# Nanobody variants against the PhiH1 repressor-like protein

Target, the PhiH1 repressor-like protein: MRYSGDWMVLADDRILEYIRENESGRPTAMAESGYVRYSRQYVHQRCKKLTKHGLLKHLGNGVYIITERGEGYLNGEIDTSEDAPDEVEPVFDEDNGPSVGENHEQV

Starting nanobody, numbered sequentially along its chain: QLQLVESGGGLVQAGGSLRLSCTASGSASYMGWFRQGPGKEREFVAVIFRRSGITYYVDSVKGRFTISRDNAKNTLYLQMNSLKSEDTAVYYCAAATPRNVYRAYWGKGTRVTVSS

In silico complex, binder last:
């Protein structure tokens, strides 16, 4: 059983499931897939919301991958009514990775 | 723990080509290229996923850059053609292991300079 916060909608589950199965997803491809049966624009808005809550990671150019927290949600291991922990390890985060002069050794 | 070593950077004239390589110390679930130009934030360039073989590119490099990998050698390539001055950057290889796809490892980067 999944434990969905009040901010979540059914489209979020379909998006996360698609991305887990396909390694990645873009809103246009998901909306055309026959599995995520919502408009491209709506899927894009939900991808941004899922990213804000730490369930997806945006790599760039509309490419999303699932996070450990997103996998945990799908497996019934977390309750998304709670705030996303800041310590979720990002994969290609635009705010993480090598940058000039920062301390990138933080956990 | 995954170590990544980039090579192939250098000075090239606009319109020219370079091929970047990134050798990983072990298997990776996906690998990609990012770049950081002078005074700019790091930006996504390209990624290739191991299981699906799917590739993605930033729009500014589509048709000019090609990402590929050799799984037997744990090596990622970026073929860069029709280079422009705005492609000048330090190029970083990034990868995640199959055991922990949520954590990225980064190389130290290889510098590409495109002169007019």
């Amino acid at each position: 059983m999944r434990y969905s916060g009040d901010w979540m909608v059914l489209a979020d589950d379909r998006i996360l499931e698609y991305i887990r199965e396909n390694e990645s997803g873009r809103p246009t491809a998901m909306a055309e897939s026959g599995y995520v049966r919502y408009s491209r624009q709506y899927v894009h808005q939900r991808c941004k919301k899922l990213t804000k809550h730490g369930l997806l990671k945006h790599l760039g150019n509309g490419v999303y991958i699932i996070t450990e927290r997103g996998e945990g949600y799908l497996n019934g291991e977390i309750d998304t009514s709670e705030d996303a922990p800041d310590e979720v390890e990002p994969v290609f985060d635009e705010d993480n990775g090598p940058s000039v002069g920062e301390n990138h050794e933080q956990v | 723990q995954l170590q990544l070593v980039e090579s192939g950077g250098g000075l090239v004239q606009a319109g020219g080509s370079l091929r970047l390589s990134c050798t990983a110390s072990g298997s990776a679930s996906y690998m990609g290229w990012f770049r950081q130009g002078p005074g700019k934030e790091r930006e996504f360039v390209a990624v290739i996923f191991r299981r699906s073989g799917i590739t993605y590119y930033v729009d500014s490099v589509k048709g000019r850059f090609t990402i590929s990998r050799d799984n037997a050698k744990n090596t990622l390539y970026l073929q860069m053609n029709s280079l422009k001055s705005e492609d000048t950057a330090v190029y970083y290889c990034a990868a995640a292991t199959p055991r922990n796809v949520y954590r990225a490892y980064w190389g130290k980067g290889t510098r590409v300079t495109v002169s007019s």

All structures and binding outcomes here are computed predictions, and none has been measured.

## 1. Y30L

The binder's Y30 rests against target I65, V91 and F92. Replacing it with leucine is strongly disfavored by the calculation, so the starting sequence remains the working design. The variant has no reliable bound model. Leucine is hydrophobic but probably too small to cover the surface that the ring spans.

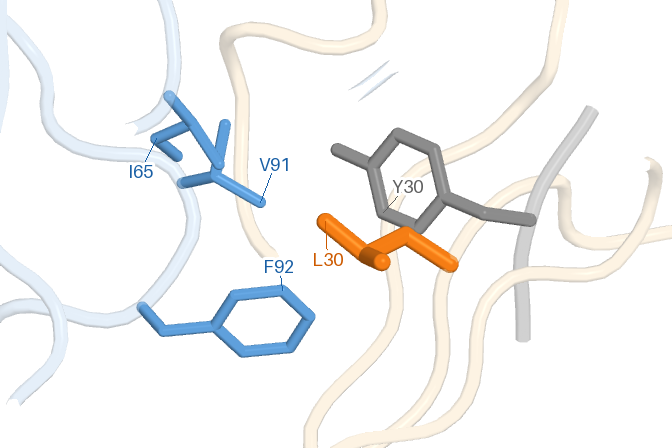
Y30L beside target I65, V91 and F92, with the old side chain gray, the new one orange and target residues blue. Each close-up shows one of several predicted models, with close polar atoms joined by dashes; the text counts only contacts that most of the models share.

## 2. S52T

Binder S52 hydrogen-bonds to target E23 through both backbone and side chain. With threonine here, the variant ranks higher and becomes the working design. The binder shifts, and T52 keeps both bonds while also packing against E23. Its extra methyl group likely adds contact without sacrificing the hydroxyl.

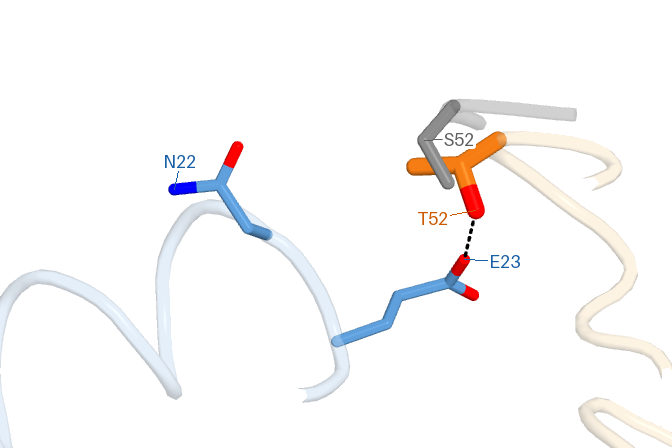
S52T with target N22 and E23.

## 3. F49Y

This substitution adds a hydroxyl to binder F49, which lies against target E23, S24 and I65. It is predicted to impair binding severely, and phenylalanine stays. No dependable pose emerges, perhaps because the ring's tip has no room for a polar group.

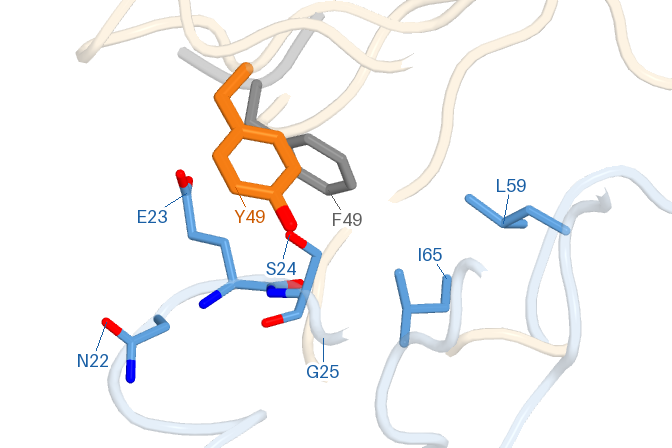
F49Y laid onto the earlier pose, near target E23, S24 and I65.

## 4. R103K

Binder R103, which only grazes target E89, becomes lysine. The prediction is essentially unchanged, and arginine is retained. In the shifted pose, lysine has no lasting target contact, suggesting that the glancing contact contributes little.

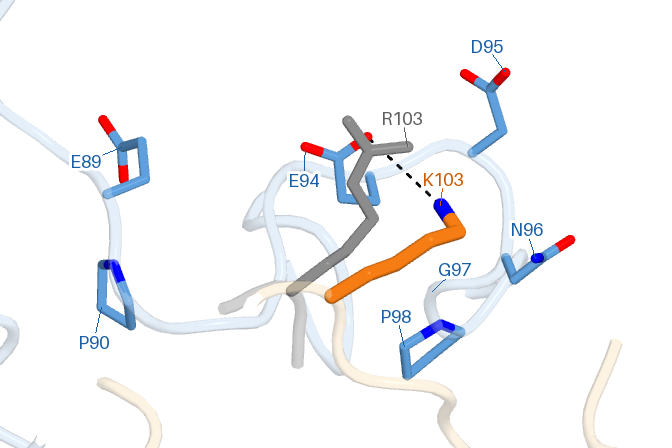
R103K with target residues including E89, P90 and E94.

## 5. R103W

Tryptophan now replaces the same arginine at the edge of target E89. The variant comes out far behind in the prediction and is dropped. It cannot be placed on the target with confidence. Since lysine is tolerated, the cause may be the rigid bulk or the loss of positive charge near an acidic stretch of the target.

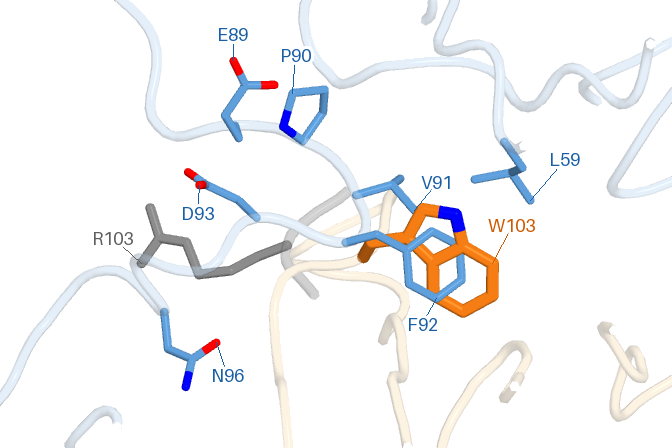
R103W laid onto the earlier pose, near target E89, V91 and F92.

## 6. A104M

Binder A104 makes only faint contact with target F92 in the working design. Methionine is predicted to improve binding and is carried forward alongside T52. The pose adjusts, with M104 lying against K57 and L59 on a target strand. Its long, flexible side chain probably reaches nonpolar surface that alanine cannot.

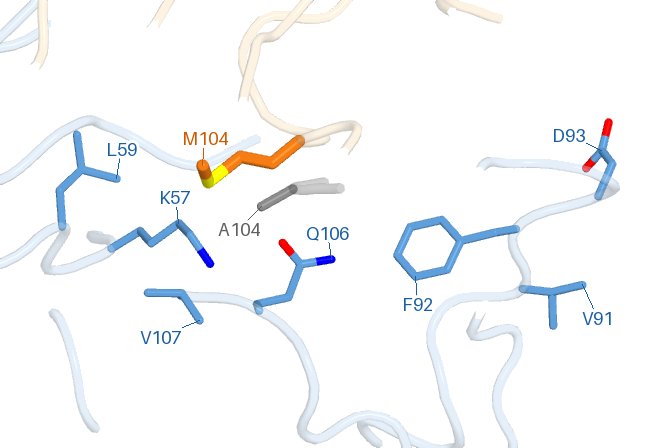
A104M with target residues including K57, L59 and F92.

## 7. F49K

Lysine takes the place of the binder's F49 ring, which contacts target E23, S24 and I65. The calculation strongly disfavors the change, and F49 remains. No convincing complex is modelled. Although E23 offers an opposite charge, that apparently cannot make up for losing a flat hydrophobic face.

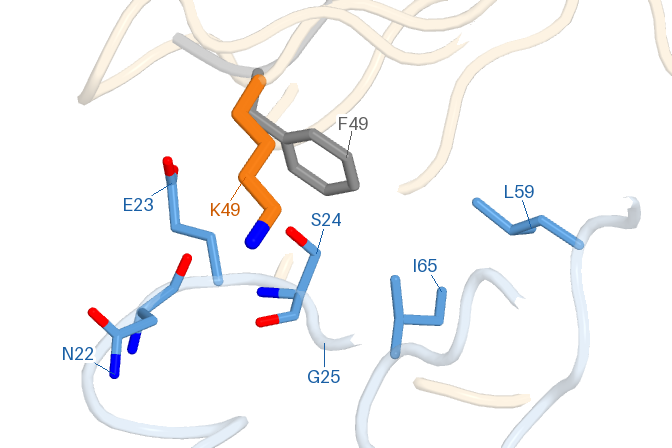
F49K laid onto the earlier pose, near target E23, S24 and I65.

## 8. F49W

Here binder F49 becomes tryptophan, presenting a larger aromatic group to target E23, S24 and I65. This variant ranks far lower and is set aside. Its placement is also uncertain. Together with the tyrosine result, this suggests that the site selects for shape as well as aromatic character.

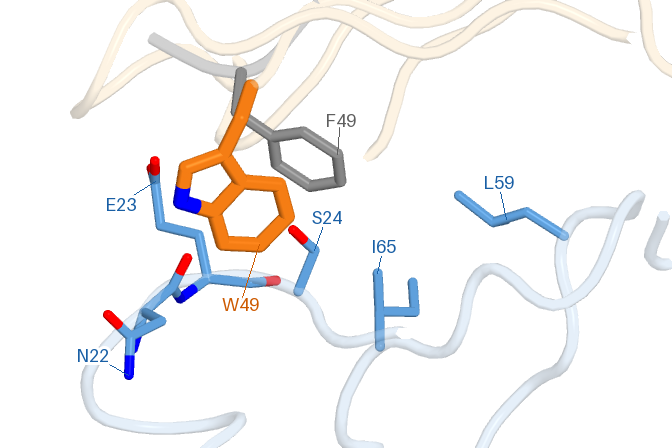
F49W laid onto the earlier pose, near target E23, L59 and I65.

## 9. R51D

Binder R51 hydrogen-bonds to the backbone of target E21 and lies against E23, which it also bonds through its own backbone. Aspartate is predicted to be damaging, so arginine stays. D51 keeps the E23 contacts but loses the E21 bond, and the shift draws binder M104 off target L59. Repulsion between D51 and E23 likely adds to the cost.

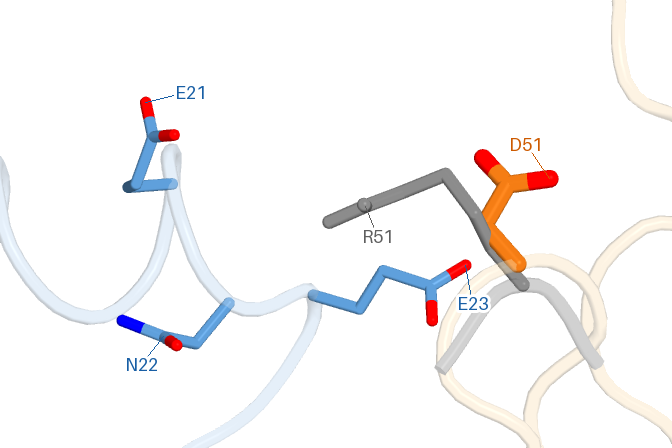
R51D with target E21, N22 and E23.

## 10. V47A

Binder V47, which brushes target L59, is shortened to alanine. The variant ranks lower and is not kept. A47 has no stable target contact, the binder moves, and its D59 loses a hydrogen bond to target N61. Valine may help position its neighbors despite touching little itself.

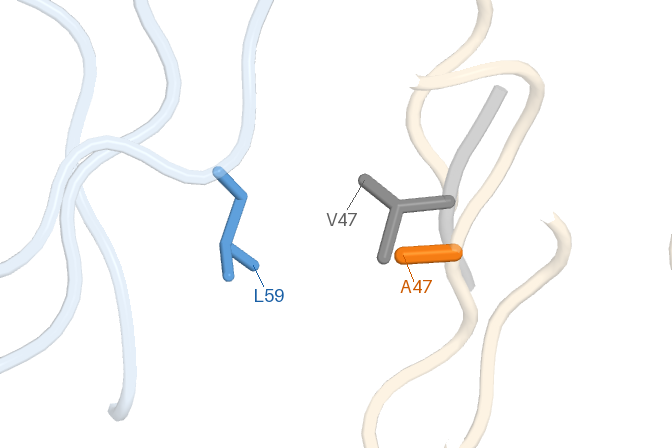
V47A with target L59.

## 11. Y105S

Serine replaces binder Y105, which has no persistent contact with the target. The substitution is predicted to be tolerated, without benefit, and the working design keeps tyrosine. The pose shifts, but serine finds no partner either, consistent with a position outside the interface.

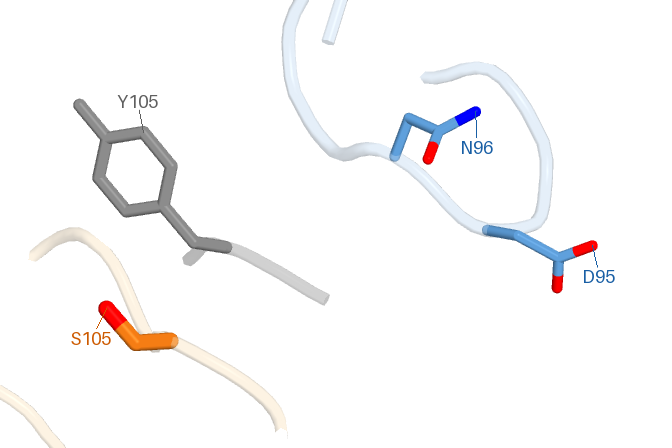
Y105S with target D95 and N96.

## 12. Y102E

Binder Y102 lies across target I66, T67, E68 and E71. Glutamate here is strongly favored by the calculation and joins T52 and M104 in the working design.

E102 contacts T67 and hydrogen-bonds to the backbone of E68, where a target helix begins. Exposed backbone NH groups at a helix start suit a carboxylate, which may outweigh the nearby negative charge of E68. The binder also resettles: its Y30 gains target L59, and its F44 and F49 gain target V63. In exchange, F44 leaves L59, and binder D59 loses its bond to target N61.

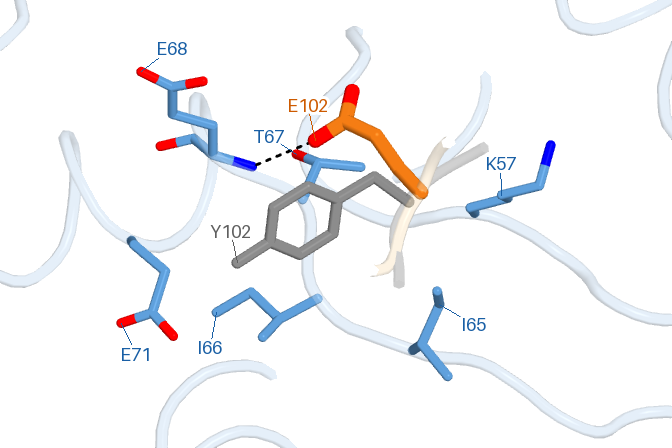
Y102E with target residues including I66, T67, E68 and E71.

## 13. F49W

In the new working design, binder F49 touches target E23, S24, V63 and I65. Tryptophan in this setting comes out far behind in the prediction, and F49 is retained. W49 keeps those contacts and adds target L59, while binder R51 gains a salt bridge to E23. However, R51 loses its bond to target E21, and both R51 and T52 lose their backbone bonds to E23. The larger ring seems to push this binder loop out of position.

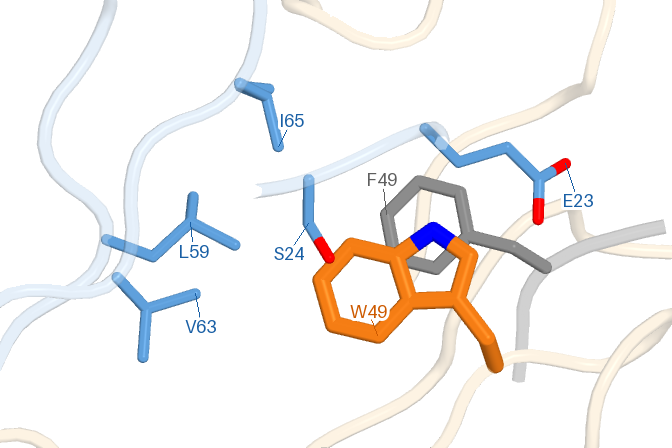
F49W with target E23, S24, L59, V63 and I65.

## 14. M104N

Binder M104, now resting on target K57, becomes asparagine. The change is predicted to impair binding, so methionine stays. In the altered pose, N104 only skims target K57 and L59. Like alanine, it probably lacks the nonpolar reach this spot needs.

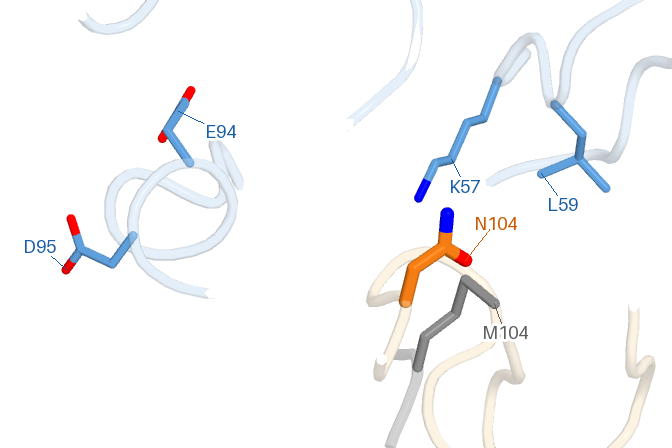
M104N with target K57, L59, E94 and D95.

## 15. E102R

Arginine reverses the charge of binder E102, which contacts target T67 and bonds to the E68 backbone. The variant ranks far lower, leaving glutamate in place. The pose shifts, and R102 lies against target K57 and T67, bonding to K57 through its own backbone. Arginine cannot accept the hydrogen bond from E68, and its positive charge beside K57 may be a further penalty.

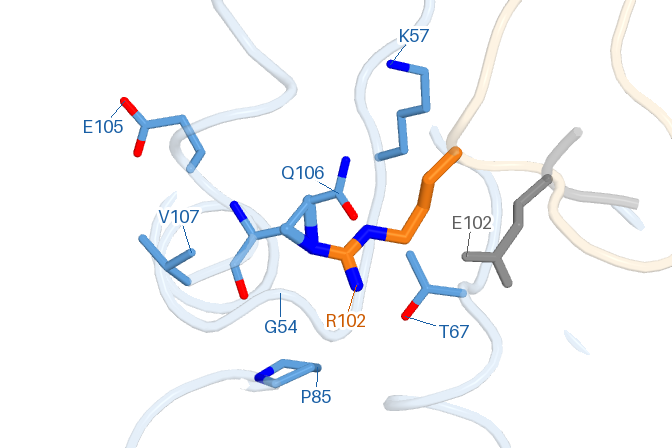
E102R with target residues including K57 and T67.

## 16. Y56N

Binder Y56 hydrogen-bonds to target S24 and lies against S24, R26 and V63. With asparagine, the variant ranks about level and is not adopted. N56 keeps V63 and bonds to target N61 instead. Binder F44 loses V63, but binder K62 is no longer near the like-charged R26, so gains and losses may cancel.

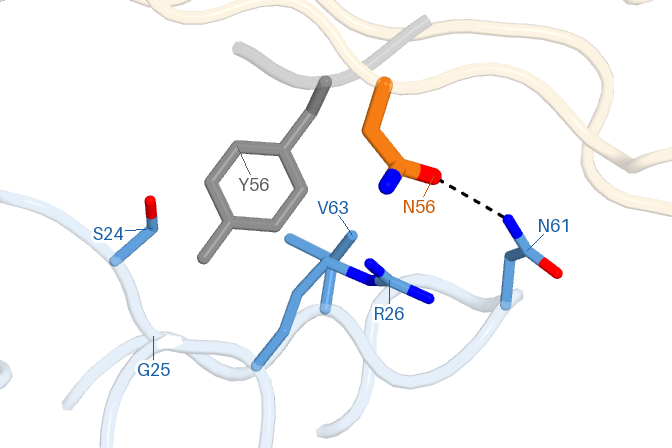
Y56N with target residues including S24, R26, N61 and V63.

## 17. Y56G

Glycine removes the binder's Y56 side chain from target S24, R26 and V63 altogether. The calculation shows no clear preference, and tyrosine stays. G56 hardly reaches R26 and V63. As the binder shifts, its F44 trades target V63 for L59, and its D59 bonds to target N61. The ring appears dispensable, perhaps because other contacts compensate.

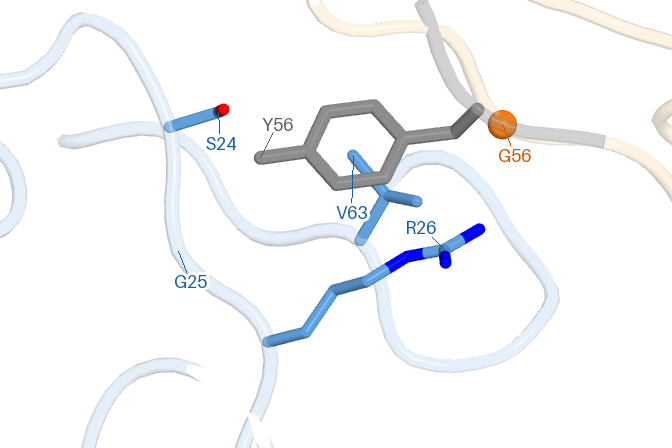
Y56G with target S24, G25, R26 and V63.

## 18. V101L

Binder V101, which sits against target I65, is lengthened to leucine. The two come out about even in the prediction, and valine is kept. L101 only lightly touches target I65 and I66, while binder F44 and D59 rearrange as in the previous variant. The extra carbon apparently finds nothing useful to fill.

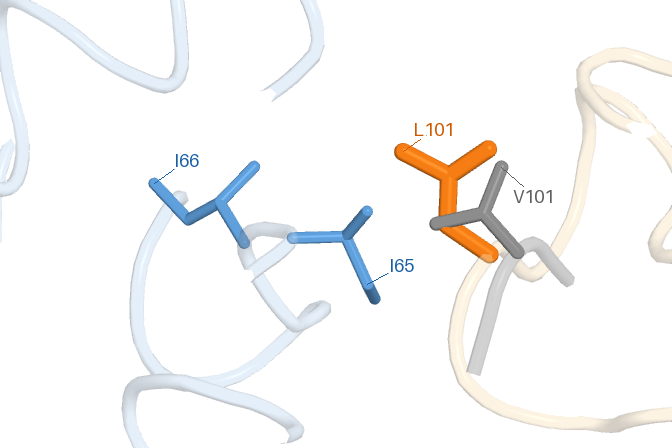
V101L with target I65 and I66.

## The final design and what the target wants

The best design combines S52T, A104M and Y102E. It ranks far higher than the start, and its interface is predicted with confidence.

Final sequence: QLQLVESGGGLVQAGGSLRLSCTASGSASYMGWFRQGPGKEREFVAVIFRRTGITYYVDSVKGRFTISRDNAKNTLYLQMNSLKSEDTAVYYCAAATPRNVERMYWGKGTRVTVSS

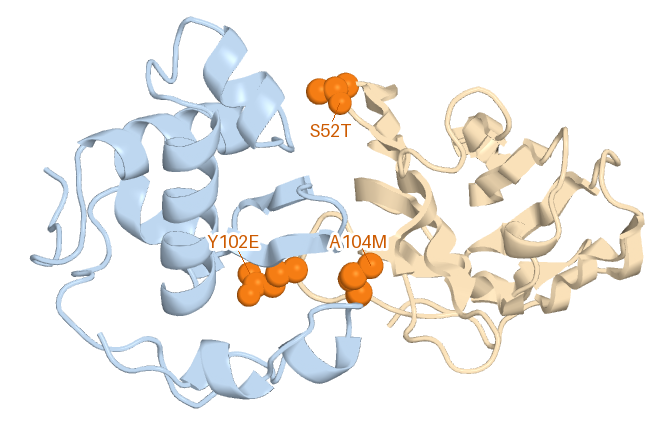
The final complex, with the target pale blue, the binder pale orange and the side chains from S52T, A104M and Y102E as orange spheres.

The predictions favor an aromatic core, with binder Y30, F34, F44 and F49 covering the target strands around L59, V63 and I65. Position 49 prefers phenylalanine to every alternative tried, and position 30 prefers tyrosine to leucine. Around this core, valine at 47 and a long nonpolar side chain at 104 do better than shorter replacements.

Polar contacts are favored at two sites. Binder R51 and T52 hold target E21 and E23, and glutamate at 102 accepts a hydrogen bond from the target's E68 backbone. Binder positions 56, 101 and 105 tolerate the changes tried, and 103 accepts lysine, though that comparison predates the final model's salt bridge between R103 and target E89.

The calculations argue against reversing the charge at binder position 51 or 102, placing tryptophan at 49 or 103, and adding contacts at the expense of the backbone hydrogen bonds to target E23.